A binder for the DUF4926 domain-containing protein from Nostocales faces a site of mixed chemistry. Its strands expose aliphatic, hydroxyl-bearing and acidic side chains close together, and its loops add backbone groups that can form hydrogen bonds. The problem is to cover nonpolar surface while compensating any polar group that loses its water. The structures here are modeled rather than measured, so read every effect on binding as a prediction.

Target sequence: MTKSMPQLLDVVALTVDLPEYNLLRGQVGTIVELLADGAAFEVEFSDTNGQTYESVGLRPEQIMVLHFEPTSPNFVPEMVTA

Starting binder sequence: SAIEQAWKRRMARSALDRMAEDLRRMRTASPGERRELRRQFDKDARTVQYLLRSLGEPDSPDGRELRRLTN

Here is the predicted structure of the unmutated complex.
């Protein structure tokens, strides 16, 4: 299992509030540019219709990559046959 | 993922709409405003290009719109 770093076009959520930008933890954006040789990210925050309302340069600890598909769960519901 | 792809398509569509509006505004903008609108337009064009490449859809209707707006 390899550790995945945030990449261009990853969909991310904010992990902290940024009151100076009127942004809250959990708001969703997309990485549109890699900055500082990949140490920082330009993130466009957009609504569910895709409309961008803010663009901010962020560090890796300020974002969380969102995974929309199941991964390899350790727990699988058992099928009942008898 | 289909959800992530839909998110990217919506973002690309919204950016294309913004680009079209910027072109309309440029027709009546002052020189300073036109420069800023062009900067925004060029940034959105790059974002749409990246999104469409990620989706594998450079020749989709959105790809054709991107080419039309940037021709």
């Amino acid at each position: 299992m390899t550790k995945s770093m945030p990449q261009l076009l990853d969909v991310v959520a904010l992990t902290v509030d940024l009151p100076e930008y009127n942004l809250l933890r959990g708001q969703v954006g997309t990485i549109v540019e890699l900055l500082a040789d990949g140490a920082a990210f330009e993130v466009e925050f957009s609504d569910t219709n895709g409309q961008t309302y803010e663009s901010v340069g962020l560090r890796p600890e300020q974002i969380m990559v969102l995974h929309f598909e199941p991964t390899s769960p350790n727990f699988v519901p058992e099928m009942v046959t008898a | 993922s289909a959800i992530e792809q839909a998110w990217k398509r919506r973002m690309a569509r919204s950016a294309l709409d913004r680009m079209a509006e910027d072109l309309r505004r440029m027709r009546t903008a002052s020189p300073g405003e036109r420069r800023e609108l062009r900067r925004q337009f060029d940034k959105d064009a790059r974002t749409v290009q990246y999104l469409l490449r990620s989706l594998g859809e450079p020749d989709s209707p959105d790809g054709r719109e991107l080419r039309r707006l940037t021709n």

The binder is a 71-residue minibinder that meets the site with two helices. Each variant is built on the running best, initially the starting design, and its mutations are carried forward only if predicted binding improves.

The first variant combines S1V and W7V. Binder S1, in the N-terminal loop, rests against target E69, while W7 in helix 1 lies on target V11 and V28 and hydrogen-bonds to T30. Predicted affinity after these mutations stands below that of the running best. The variant has no reliable modeled placement. Replacing a broad indole with a small valine plausibly costs both packing and hydrogen bonding, though S1V may contribute.

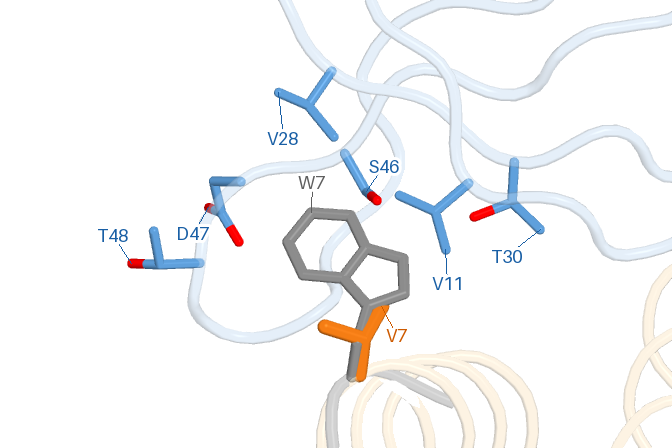
W7V, laid onto the earlier pose near target V11, V28 and T30, with the old side chain gray, the new one orange and target residues blue. Only one of the repeated predictions is pictured each time, with dashes for its possible hydrogen bonds; the text follows the consensus of the predictions, so the two can differ.

L51A changes a leucine of binder helix 2 that touches target L9. Were the binder to take it on, the expected result would be a loss of binding. The bound arrangement becomes uncertain, but alanine is probably too short to maintain the nonpolar contact.

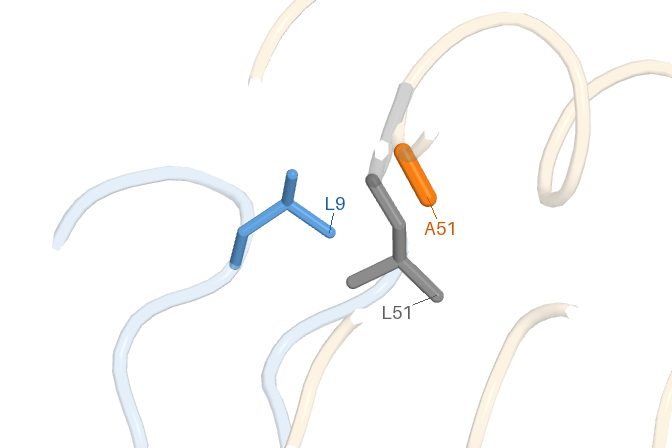
L51A beside target L9.

S1R puts arginine in place of the binder serine next to target E69. Predicted binding goes down. Opposite charges might seem a natural match, yet no dependable pose emerges, and the contacts leave the loss unexplained.

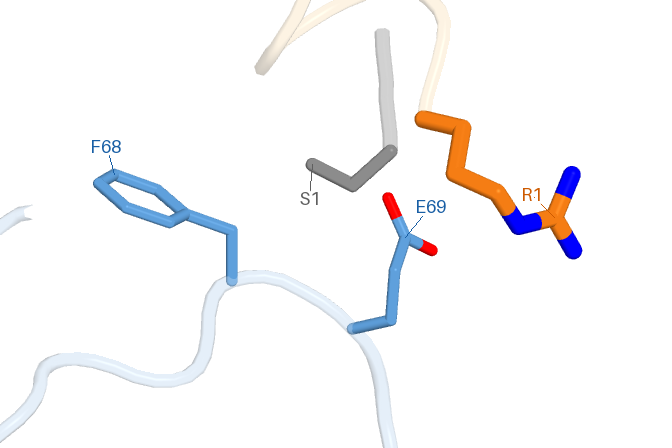
S1R, laid onto the earlier pose near target F68 and E69.

S14A comes paired with L51F. In helix 1, binder S14 sits against target G50 and hydrogen-bonds to its backbone, while binder L51 meets target L9. Computed affinity falls below that of the running best. With the docking unresolved, either the missing hydroxyl or a poor fit of the bulkier ring could be responsible.

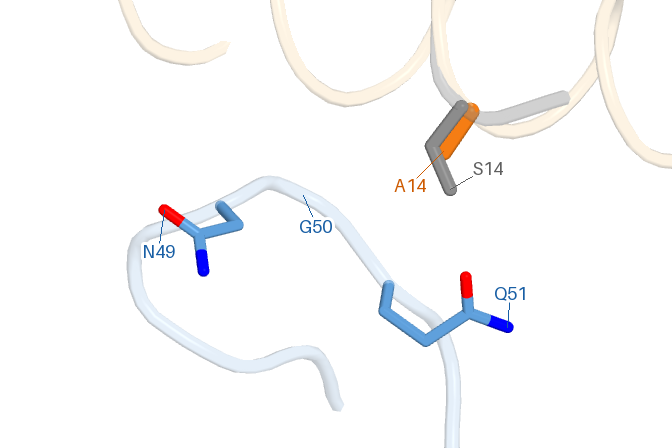
S14A, overlaid on the earlier pose beside target N49, G50 and Q51.

Another variant joins W7F to T47L. Binder W7 engages target V11, V28 and T30, whereas T47 in helix 2 only grazes target V32. Adopting both would be expected to weaken binding. The binder cannot be placed with confidence. Phenylalanine lacks the indole NH, which may matter, but its effect cannot be separated from that of the leucine.

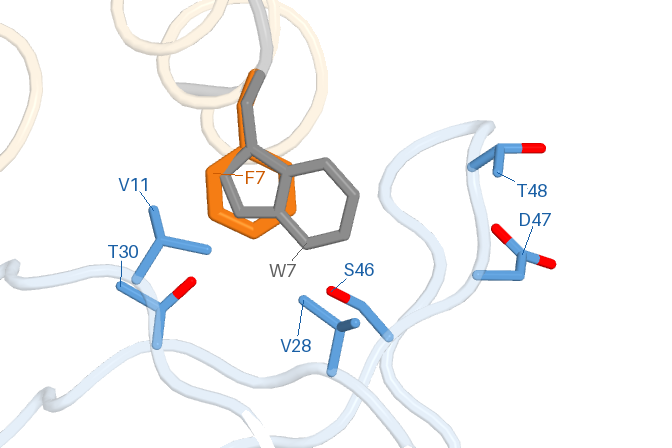
W7F, overlaid on the earlier pose near target V11, V28 and T30.

I3A and K43R alter both helices. Binder I3 leans on target F68, and binder K43 forms a salt bridge with target E44. Modeled binding declines. No clear pose results. Arginine preserves the charge while alanine gives up nonpolar surface, making I3A a reasonable suspect, although neither mutation is tested alone.

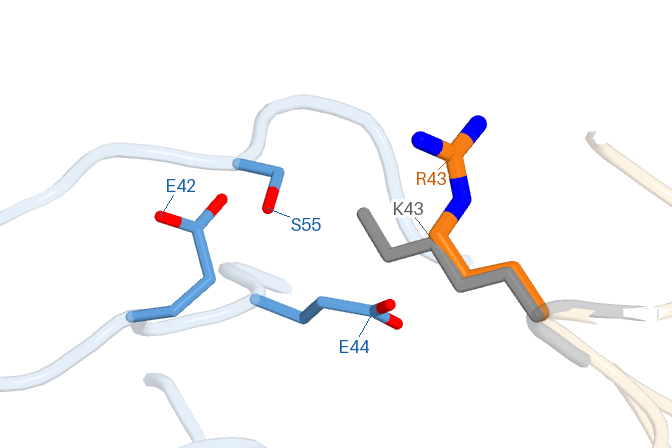
K43R, laid onto the earlier pose near target E42, E44 and S55.

Consider A2Y with S14L. Binder A2 just brushes target E69, and binder S14 bonds to the backbone of target G50. Predicted affinity ends up below that of the running best. The geometry is again unsettled. Leucine, like alanine, cannot replace the serine's hydrogen bond, a possible common cause, but both S14 variants carry a second mutation.

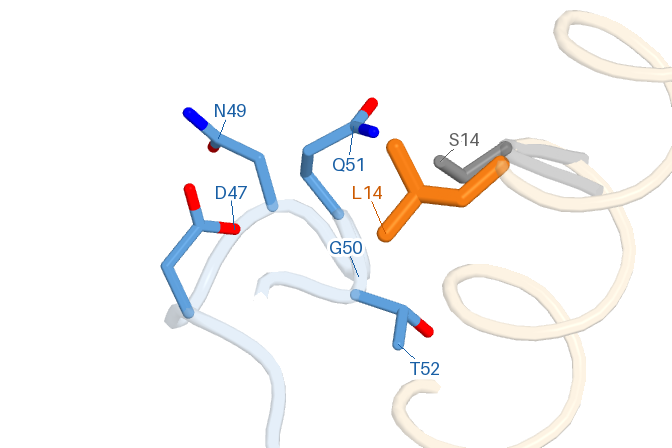
S14L, set on the earlier pose near target N49, G50 and Q51.

E4I and A15K both lie in helix 1. Binder E4 rests on target F68, and binder A15 has no consistent partner. Were the binder to take on this pair, the predicted result would be an improvement in binding, so the variant becomes the running best. I4 now packs against target V11, and K15 forms a salt bridge with target E44. Binder K43 gives up that glutamate and pairs with target E42. Each mutation seems to suit its surroundings, one removing a charge from a nonpolar patch and the other bringing a positive charge to an acid, but their shares of the gain are unknown.

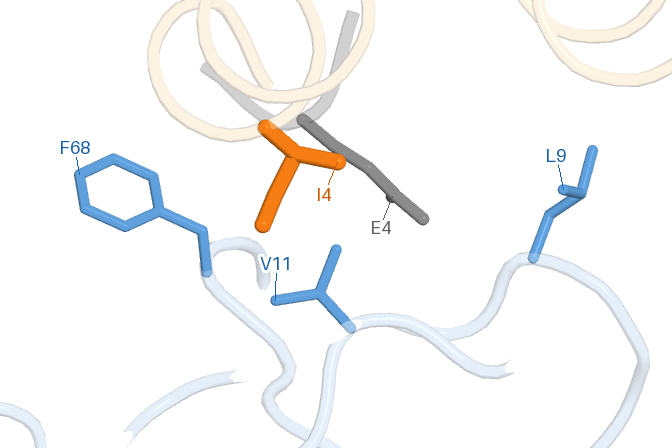
E4I among target L9, V11 and F68.

With I4 and K15 in place, T47R replaces a binder threonine that now sits against target V32. Predicted binding stays about where it was, and the mutation is not kept. R47 retains the V32 contact and forms salt bridges with target E33 and E44. However, binder K43 loses its bridge to target E42, and binder M11 its contact with target E44. The gains and losses may simply cancel, so judge a new salt bridge together with what it displaces.

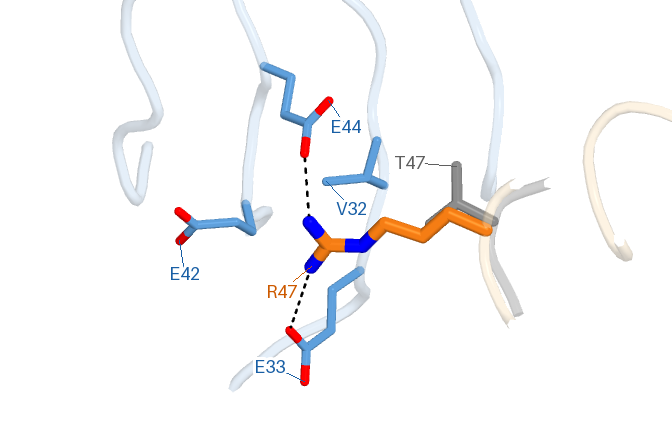
T47R among target V32, E33, E42 and E44.

R10T is combined with T47E. Binder R10, in helix 1, hydrogen-bonds to the backbone of target T48 and lies along N49, while binder T47 touches target V32. Modeled affinity stands below that of the running best. T10 still reaches N49 but loses the backbone bond. E47 keeps V32 but brings its negative charge near target E44, and the bridge from binder K43 to target E42 disappears. Repulsion and lost polar contacts probably outweigh a new contact between binder W7 and target G29.

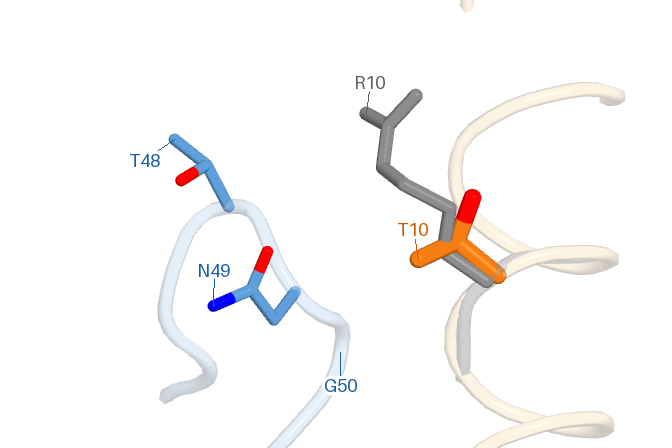
R10T beside target T48, N49 and G50.

W7F now accompanies M11L. Binder W7 spans target V11, V28 and T30, and M11, a helical turn away, contacts target T30 and E44. Taking on both would bring a predicted loss of binding. F7 keeps the valines but has no hydrogen bond to T30, and L11 touches T30 without reaching E44. Binder K8 gains contact with target V11, and binder K43 a bridge to target E33, apparently too little to compensate.

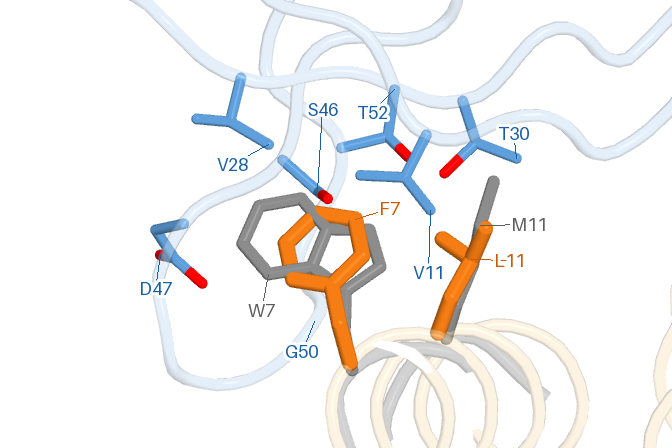
W7F and M11L near target V11, V28, T30 and S46.

R10F and M11R change adjacent binder residues, the first touching target T48 and N49, the second target T30 and E44. Computed binding drops sharply. There is no trustworthy pose to inspect. Phenylalanine cannot supply arginine's hydrogen bond, and a charge at position 11 may be costly to bury, even with an acid nearby.

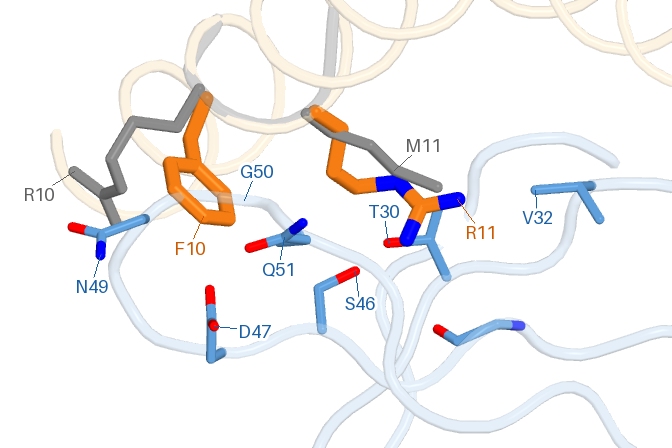
R10F and M11R, laid onto the earlier pose near target T30, E44 and N49.

M11N alone replaces the binder methionine lying across target T30 and E44. Expected affinity is lower than that of the running best. N11 hydrogen-bonds to target S46, and binder R18 gains a salt bridge with target E44, but the methionine's packing is gone. A long, flexible, nonpolar side chain seems worth more here, a reading that also fits the variants containing M11L and M11R.

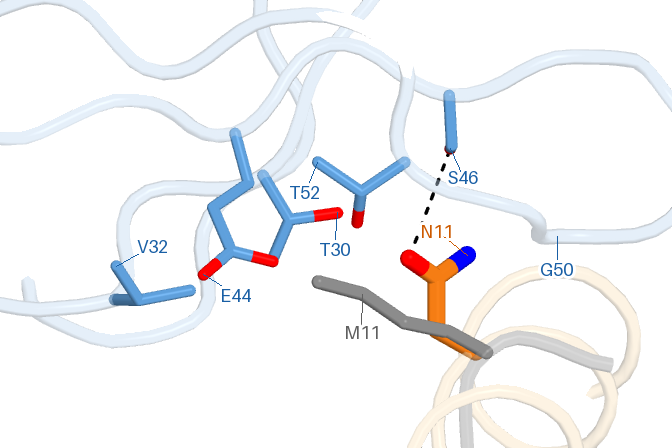
M11N among target T30, E44 and S46.

Next, I4T is paired with K43Q. Binder I4 covers target V11, and binder K43 bridges to target E42. Were the binder to accept both, the predicted result would be a large loss of binding. No convincing placement remains. Threonine offers less nonpolar surface and glutamine has no charge, so the grip of both helices may weaken at once.

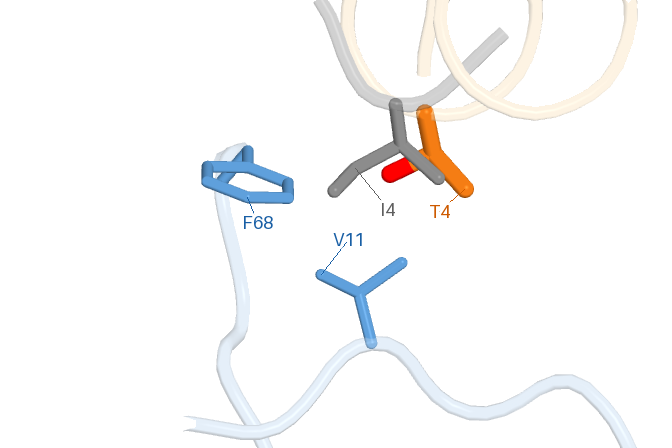
I4T beside target V11 and F68.

W7F on its own isolates the binder indole that covers target V11 and V28 and bonds to T30. Predicted binding goes down. F7 holds only V11, and binder R10 no longer lies against target N49. Aromatic character alone thus appears insufficient. Tryptophan's size and its NH probably both count, consistent with every variant at this position.

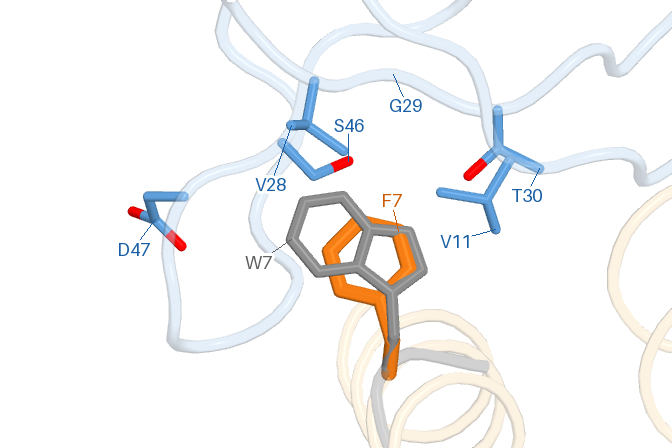
W7F near target V11, V28, G29 and T30.

K8H changes a lysine of binder helix 1 that scarcely reaches target L9. Predicted affinity after K8H stands far above that of the running best, and the mutation is kept. H8 packs against target T30 and hydrogen-bonds to it. Binder W7 releases T30, bonds instead to the backbone of target D47, and gains contact with G29. Binder M11 trades target E44 for S46, while binder S14 loses its bond to target G50. The likely explanation is that the compact imidazole satisfies the threonine hydroxyl and frees the indole to settle more closely against the target. One mutation can therefore change how its neighbors are used.

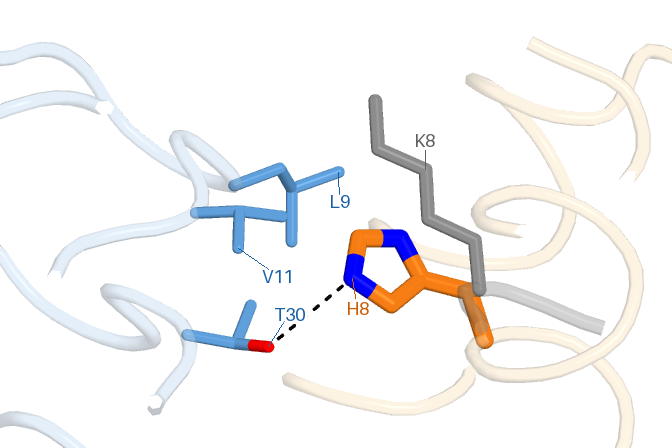
K8H among target L9, V11 and T30.

This variant, carrying E4I, K8H and A15K, is the best overall. It is predicted to bind far better than the start, and its interface is modeled with confidence.

Final binder sequence: SAIIQAWHRRMARSKLDRMAEDLRRMRTASPGERRELRRQFDKDARTVQYLLRSLGEPDSPDGRELRRLTN

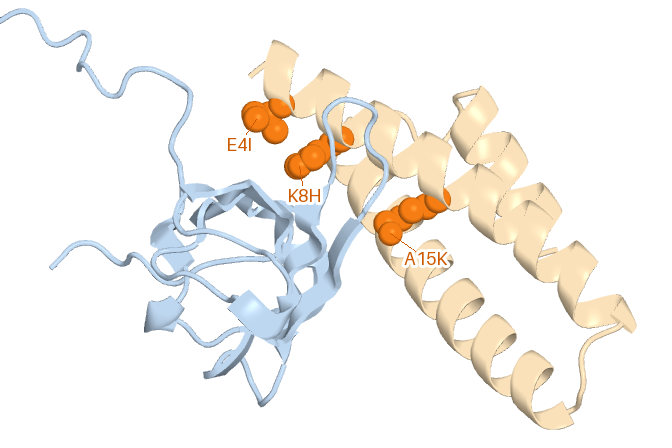
The whole final complex, with the target pale blue, the binder pale orange and side chains that differ from the start as orange spheres.

For this target, the predictions favor a helix 1 that changes chemistry along its length. It begins with nonpolar I3 and I4 against target F68, with I4 also covering V11. Tryptophan at binder position 7 spans target V11, V28 and G29 and bonds to the D47 backbone, while histidine at position 8 serves target T30. Binder R10 reaches the backbone of target T48, binder M11 supplies flexible packing over target T30, S46 and G50, and binder K15 meets target E44.

On helix 2, the favored design sets positive K43 and R46 against target E44 and E33, respectively, and T47 against target V32, with bulky Y50 and L51 covering target L9. The predictions argue against shrinking binder W7 or L51, making M11 polar, or placing arginine at position 1. Less directly, the paired mutations caution against removing the hydrogen bond of binder R10, making position 4 polar, or adding an acid near target E44. Extra salt bridges are not expected to help when they cost existing packing.